A phenylalanine on a beta strand, in a patch of small and charged side chains, is the landmark of this site on the target, a bacterial SnoaL-like domain-containing protein. The binder is a nanobody, followed here through a ranked series of mutants. Every structure and change in binding is computed rather than measured.

Target sequence: MTTSEIATVLAWHDALNAADIETLVALSTDDIDIGDAHGAVQGHDALRGWASSLTTTAELGRMYVHHGVVVVEQKITSGEDPGIARTGAAAFRVVQDHVASVFRHEDLASALAATELTEDDLVD

Starting nanobody: EVQLVESGGGLVQPGGSLRLSCAASGFTFSDYAMSWVRQAPGKGLEWIGRIRDGGSTKYNPSLKSLVTISRDNSKNTLYLQMNSLRAEDTATYYCARVNPGFPPGISLSEAMSYWGQGTTVTVSS

Co-folded model of the target and the binder:
């Protein structure tokens, strides 16, 4: 059962969307890796900076889970242009109820390819 | 503190074989995919392959007939077996911990969360 990984990702996501930086950090490993199209950074201080500079919000869609790896589909909305939304995805590694890495992908297919998760890993 | 320490490098004759080891500590080794990367003198990084936590492997197609990656999760150790070595295989060999979900098109330095110090293999008669 994958309930612990899902709960961790959902709480992390909710903290990010709420700009609750201290909860976000508490749900993250000391050496968390965060990546997106602009590159990658590591650690709690980098996470604080990354989260504080984020100009988008995301609603979660389908989730895929396998052995501590979680892919979540996202509907991403820009705060500067809220009439425009796009579909993306994020790939997470969860270790002992903490997020150890996250990468924000351009689409679900990219995230599934990078993690090698398949439709068999889809959570109802 | 995450540490990766490579060993087993040295001088080997052309046609010879060598097994490199990477000792891991400071994290739950069995939870992570691991990779080998090499850098020839004056060249860029060249990905060799990766092994997942369950043991499945992928290799750089240009190298896959020459190398085998394995792991022993009970010893927190990653291995690289190299056969039929040639002068062009002279390089510093690094082990690295893979960031799951980071796409392979991102730079190798960003796709790996931690790197070892490297071990040097010289193939020379």
């Amino acid at each position: 059962m994958t309930t612990s990984e899902i709960a961790t990702v959902l709480a992390w996501h909710d903290a990010l969307n709420a700009a609750d930086i201290e909860t976000l950090v508490a749900l993250s490993t000391d050496d968390i890796d965060i990546g997106d199209a602009h590159g990658a950074v590591q650690g709690h201080d980098a996470l604080r900076g990354w989260a504080s500079s984020l100009t988008t919000t995301a609603e979660l869609g389908r989730m895929y889970v396998h052995h501590g790896v979680v892919v979540v589909e996202q509907k991403i909305t820009s705060g500067e242009d809220p009439g425009i939304a796009r579909t993306g995805a994020a790939a997470f590694r969860v270790v002992q109820d903490h997020v150890a890495s996250v990468f924000r992908h351009e689409d679900l297919a990219s995230a599934l390819a990078a993690t090698e998760l398949t439709e068999d890993d889809l959570v109802d | 503190e995450v540490q990766l320490v490579e060993s087993g490098g040295g001088l080997v004759q052309p046609g010879g074989s060598l097994r490199l080891s990477c000792a891991a500590s400071g994290f739950t080794f069995s939870d992570y995919a691991m990779s080998w990367v090499r850098q020839a003198p004056g060249k860029g990084l060249e990905w060799i392959g990766r092994i997942r936590d369950g043991g499945s492997t992928k290799y750089n197609p240009s190298l896959k007939s020459l190398v085998t990656i394995s792991r022993d999760n009970s010893k927190n150790t990653l291995y690289l077996q190299m056969n039929s070595l040639r002068a062009e295989d002279t390089a510093t060999y690094y082990c690295a911990r893979v960031n799951p979900g980071f796409p392979p098109g991102i730079s190798l330095s960003e796709a790996m969360s931690y790197w070892g110090q490297g071990t040097t293999v010289t193939v020379s008669s």

Numbering runs sequentially along each chain and follows no antibody scheme. All edits are to the binder.

## Mutant 1: G101L+S113D

Both edits lie in CDR3, the third binding loop. The starting design cannot be placed reliably on the target, so its contacts are unknown. The prediction lists the pair's effect on binding as unfavorable. The mutant's placement is also uncertain, leaving no contacts to explain why.

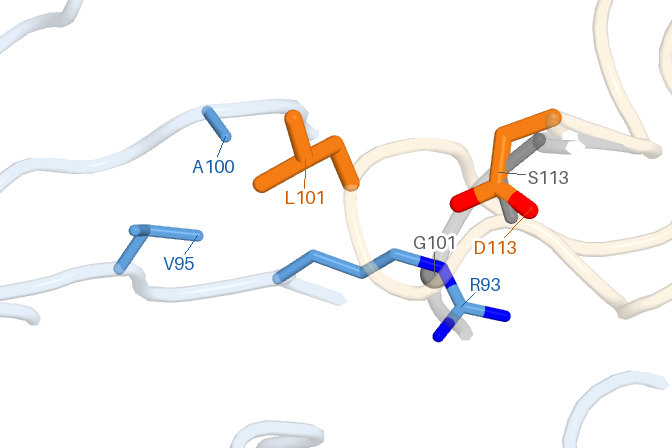
G101L+S113D, with the old binder laid onto the new pose, old side chains in gray, new ones in orange and target R93, V95 and A100 in blue. Only one of the repeated predictions is pictured each time, with dashes for its possible hydrogen bonds; the description keeps to bonds found in a majority of the models.

## Mutant 2: G101L+P103R

Leucine again replaces the flexible glycine, while a rigid proline becomes a charged arginine. Relative to the start, these edits make the predicted interaction weaker. No trustworthy binding geometry emerges.

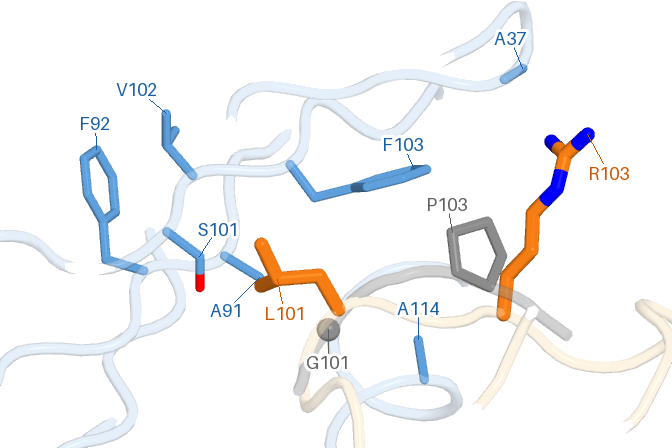
G101L+P103R with target A37, A91, F92, S101 to F103 and A114.

## Mutant 3: G101Q+F102P

This mutant trades the glycine for a polar glutamine and its aromatic neighbor for proline. Scored against the start, its modelled binding is judged worse. Where it sits remains unclear.

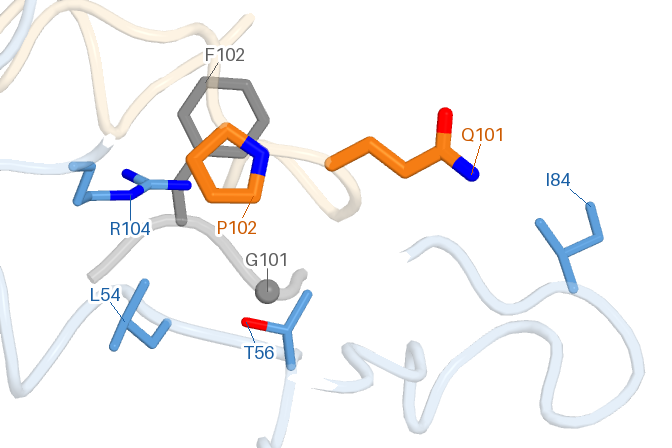
G101Q+F102P with target L54, T56, I84 and R104, the old binder overlaid on the new pose.

## Mutant 4: G101L+E110F

Here the leucine accompanies a swap from acid to aromatic ring later in CDR3. The computed effect on binding is unfavorable. Without a dependable structure, neither edit can be blamed.

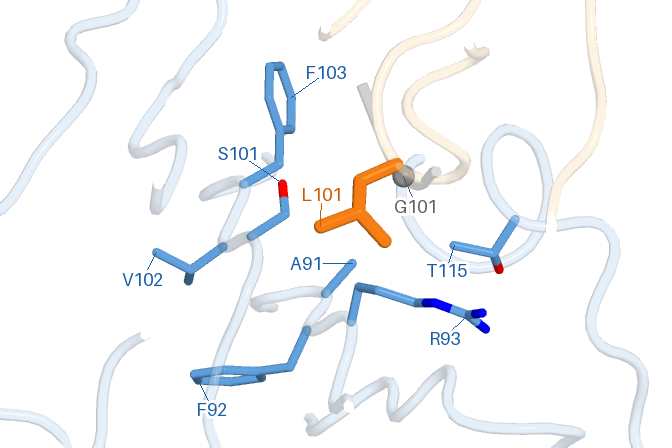
G101L with target A91 to R93, S101 to F103 and T115.

## Mutant 5: R97K+N99H

Near the beginning of CDR3, one edit keeps a positive charge and the other exchanges an amide for an imidazole ring. Together they make the predicted interaction weaker than the start's, with the placement unresolved.

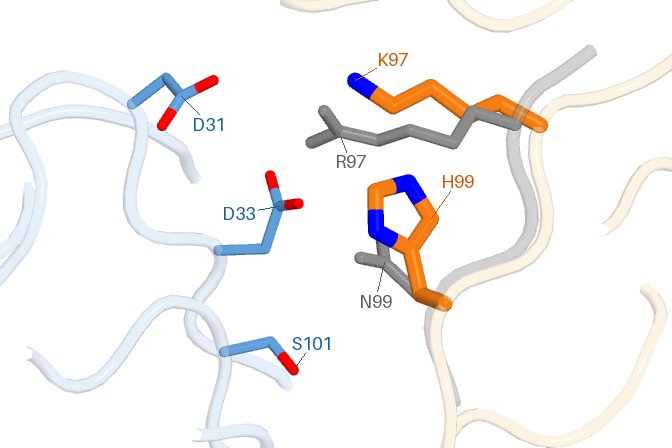
R97K+N99H with target D31, D33 and S101.

## Mutant 6: P103D+S113P

CDR3 loses one proline to aspartate and gains another farther along. Compared with the start, computed binding is judged worse. The model offers no reliable contacts to interpret.

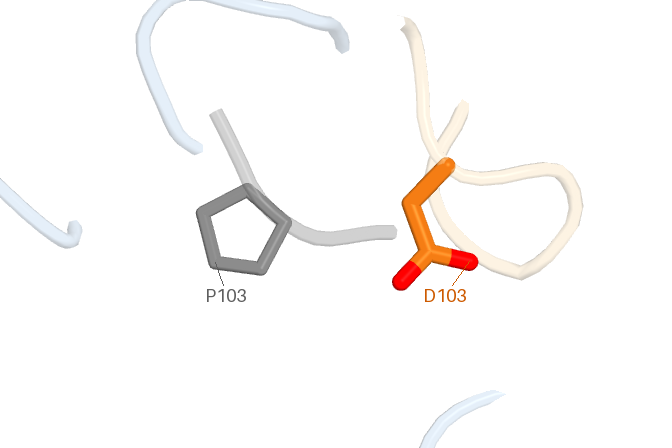
P103D, with the old binder overlaid on the new pose and no target residue near enough to draw.

## Mutant 7: G101L+F102H

The leucine now comes with a smaller, more polar ring next door. The predicted effect on binding is unfavorable, and the geometry is again uncertain. The start remains the best design so far.

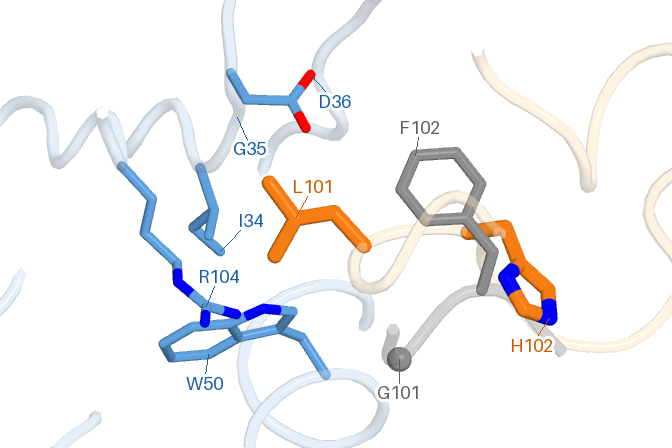
G101L+F102H with target I34 to D36, W50 and R104, the old binder overlaid on the new pose.

## Mutant 8: P100T+E110F

Threonine replaces a CDR3 proline and phenylalanine replaces the glutamate, neither of which has known contacts. Relative to the start, the pair makes the predicted interaction far stronger, and both edits are carried forward.

The nanobody now takes a well-defined position. T100 rests against target V69 and R93, and F110 covers target G39 and A40. Such small residues plausibly leave a flat surface that suits a ring better than a carboxylate. The credit cannot be divided, and mutant 4 shows that F110 does not guarantee a gain.

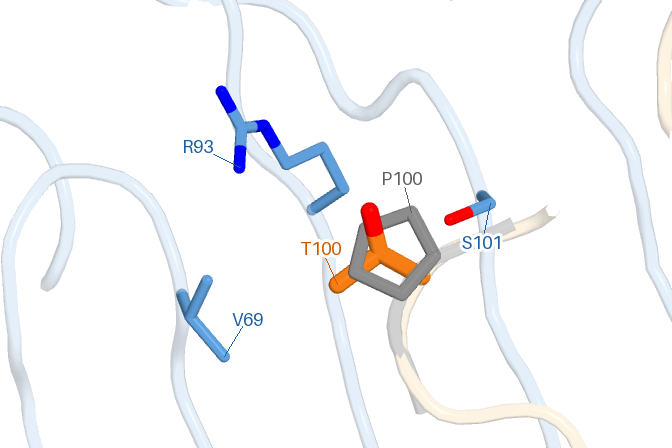
P100T with target V69, R93 and S101.

## Mutant 9: G101L+F110R

In the best design so far, the backbone of G101 hydrogen-bonds to target H105, and F110 lies over target G39 and A40. Scored against that design, this mutant's modelled binding is judged far worse.

The defined placement disappears. Leucine may crowd a spot where the backbone must approach closely, which would fit the decline of every mutant that replaces G101. That edit never occurs alone, however, and losing the ring could matter too.

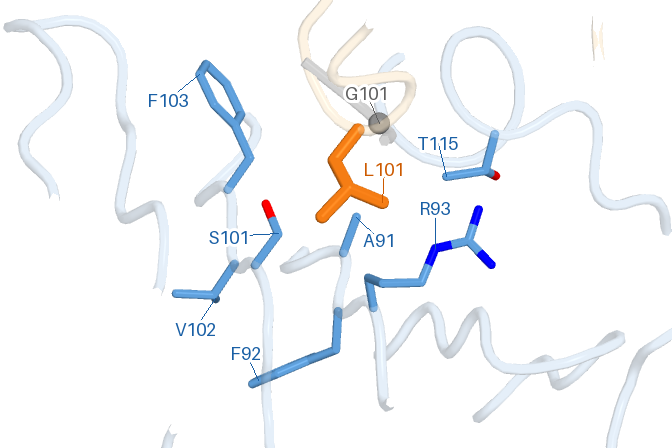
G101L alongside target A91 to R93, S101 to F103 and T115.

## Mutant 10: T100W+P104L

T100 touches target V69 and R93, while P104 only grazes target A37, H105 and S110. The prediction lists the effect on binding as favorable, and both edits are kept.

W100 reaches from target V69 to T115 and E116, and hydrogen-bonds to the backbone of T115. L104 meets target A113 and A114. Both larger side chains probably bury more surface, and tryptophan also offers a ring NH as a donor. Elsewhere, binder R97 gains a salt bridge to target D31, and binder F102 meets the landmark phenylalanine, target F103. Binder R52, P103 and I106 each lose some packing.

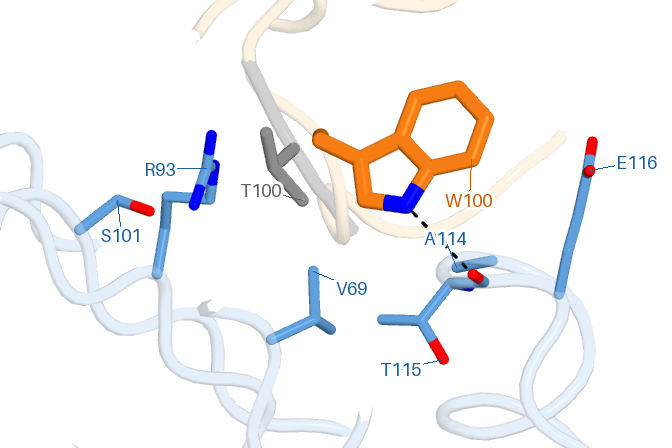
T100W with target V69, R93, S101 and A114 to E116.

## Mutant 11: N99K+G105S

N99 lies against target D33 and F103, whereas G105 has no lasting contact. Relative to the best design so far, these edits make the predicted interaction stronger, and both are carried forward.

K99 touches target D33, and S105 stays clear of the target. Lysine may suit this acidic neighborhood, although no salt bridge appears. In CDR1, binder D31 gains contacts with target V95 and Q96, and binder Y32 with target A100. Meanwhile binder R52 loses its salt bridge to target E116, and binder P103 leaves target D36 and A37. The benefit may therefore come from a broader resettling.

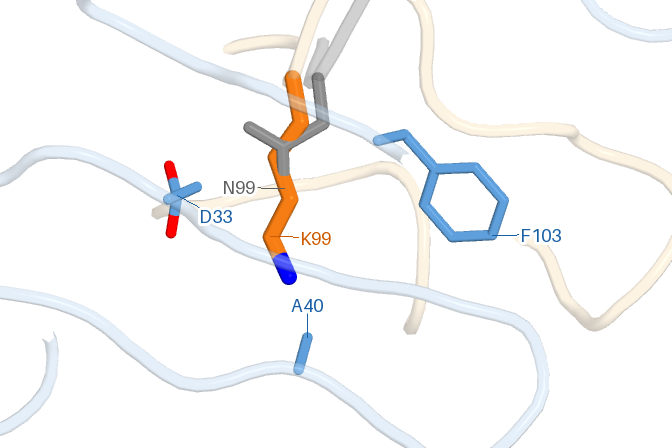
N99K with target D33, A40 and F103.

## Mutant 12: D31Y+R50Y

Binder D31 touches target V95 and hydrogen-bonds to Q96 and, through its backbone, to R93. R50, in CDR2, forms a salt bridge with target E116. Against the best design so far, computed binding is judged about equivalent, so neither edit is kept.

Y31 retains the backbone bond and leans on target V95 and Q96. Y50 touches and hydrogen-bonds to target E116, which gains a salt bridge from binder R52 while losing one from binder K58. These exchanges seem to cancel.

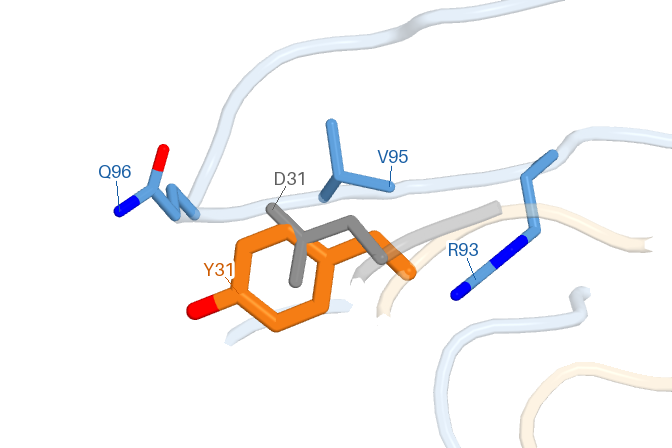
Binder edit D31Y with target R93, V95 and Q96.

## Mutant 13: W100P+F110E

Both positions return to their starting residues. W100 spans target V69, R93, T115 and E116, and F110 covers target G39, A40 and F103. The predicted effect on binding is strongly unfavorable.

P100 keeps only the contact with target R93 and a backbone hydrogen bond to target S101, while E110 just brushes target G39. Some CDR1 contacts also go, although binder R52 gains bonds to target T115 and E116. The likeliest cause is the loss of two broad aromatic surfaces.

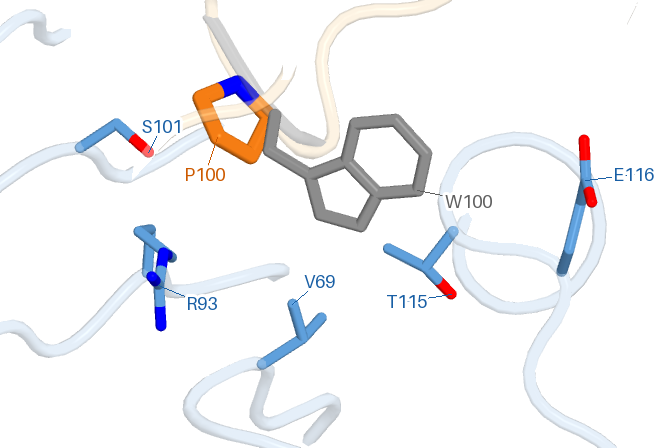
W100P with target V69, R93, S101, T115 and E116.

## Mutant 14: P103T+F110M

Binder P103 sits against target F103 and H105, and binder F110 against target G39, A40 and F103. Relative to the best design so far, the edits make the modelled interaction much weaker.

T103 merely skims target F103 and A114, and M110 retains only target G39. Binder W100 also loses its hydrogen bond to target T115. Both edits loosen the packing around target F103, suggesting that rigid rings fit here better than polar or flexible side chains.

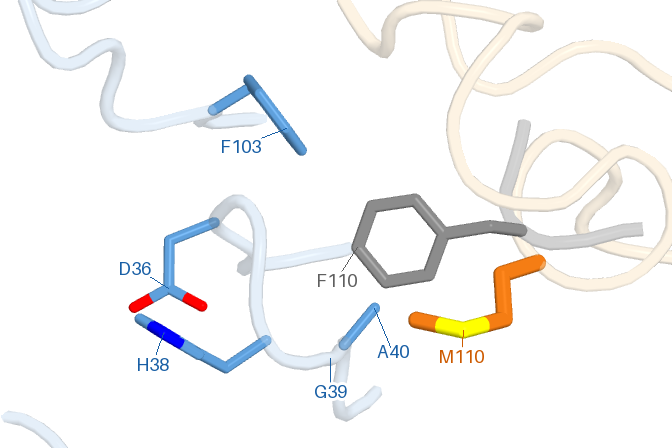
F110M with target D36, H38, G39, A40 and F103.

## Mutant 15: R50H+S113H

R50 pairs with target E116, and S113 lightly touches target D33 and Q42. Scored against the best design so far, predicted binding is judged far worse.

H50 hydrogen-bonds to target E116. H113 presses against target D31, D33 and Q42 and hydrogen-bonds to D33, so added contacts need not mean improvement. Target E116 loses its salt bridges from binder positions 50 and 58, and unlike in mutant 12, R52 does not step in. That may explain the drop, though crowding at position 113 could contribute.

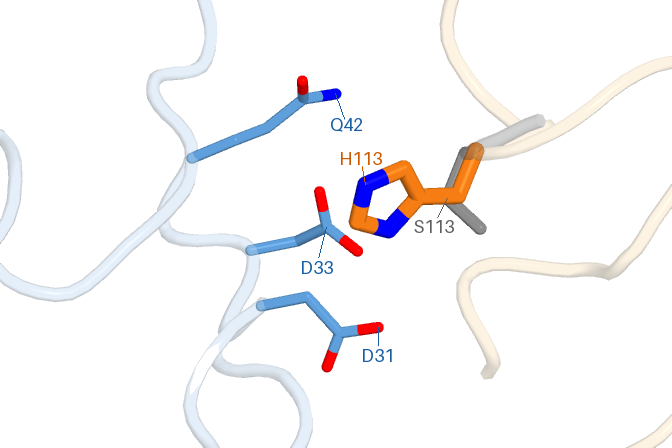
S113H with target D31, D33 and Q42.

## Mutant 16: Y32N+S113G

Y32 rests on target A100, and S113 skirts target D33 and Q42. The computed effect of shrinking both is strongly unfavorable for binding.

Neither new residue holds a contact, and binder D31 lets go of target R93, V95 and Q96. New bonds appear elsewhere, including a salt bridge from binder K99 to target D33, but apparently cannot compensate. The tyrosine may brace CDR1, while the glycine may loosen CDR3.

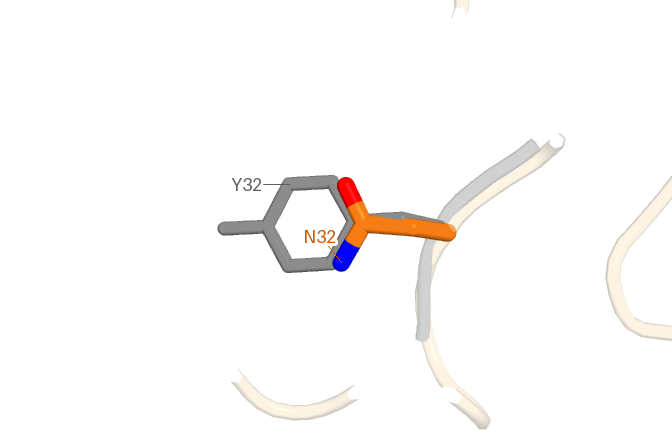
Y32N, with the old binder overlaid on the new pose and no target residue near enough to draw.

## The final design

The best design overall is mutant 11, which differs from the start by N99K+P100W+P104L+G105S+E110F. It is predicted to bind far better than the start, through a confidently modelled interface.

Final sequence: EVQLVESGGGLVQPGGSLRLSCAASGFTFSDYAMSWVRQAPGKGLEWIGRIRDGGSTKYNPSLKSLVTISRDNSKNTLYLQMNSLRAEDTATYYCARVKWGFPLSISLSFAMSYWGQGTTVTVSS

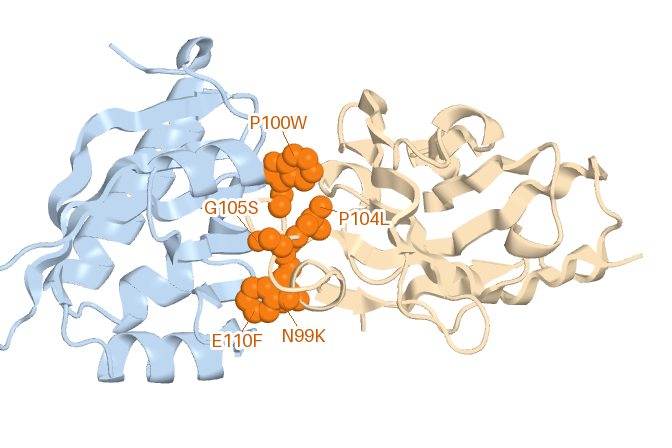
The whole final complex, with the target in pale blue, the binder in pale orange and side chains that differ from the start as orange spheres.

The predictions favor a CDR3 rich in rings: tryptophan at 100 reaching target V69 and T115, and binder F102, P103 and F110 gathered around target F103. They also favor glycine at 101, with lysine at 99 and leucine at 104 as plausible helpers. Because the edits come in pairs, these individual preferences are inferences.

Around that core, the favored design matches charges: binder R50 and K58 with target E116, binder D53 with target R93, and binder R97 with target D31. It keeps Y32 against target A100, Y114 bonded to target D31 and Q42, and serine at 113. The predictions argue against adding bulk at 101, replacing the core rings, shrinking Y32, or leaving target E116 without a positive partner.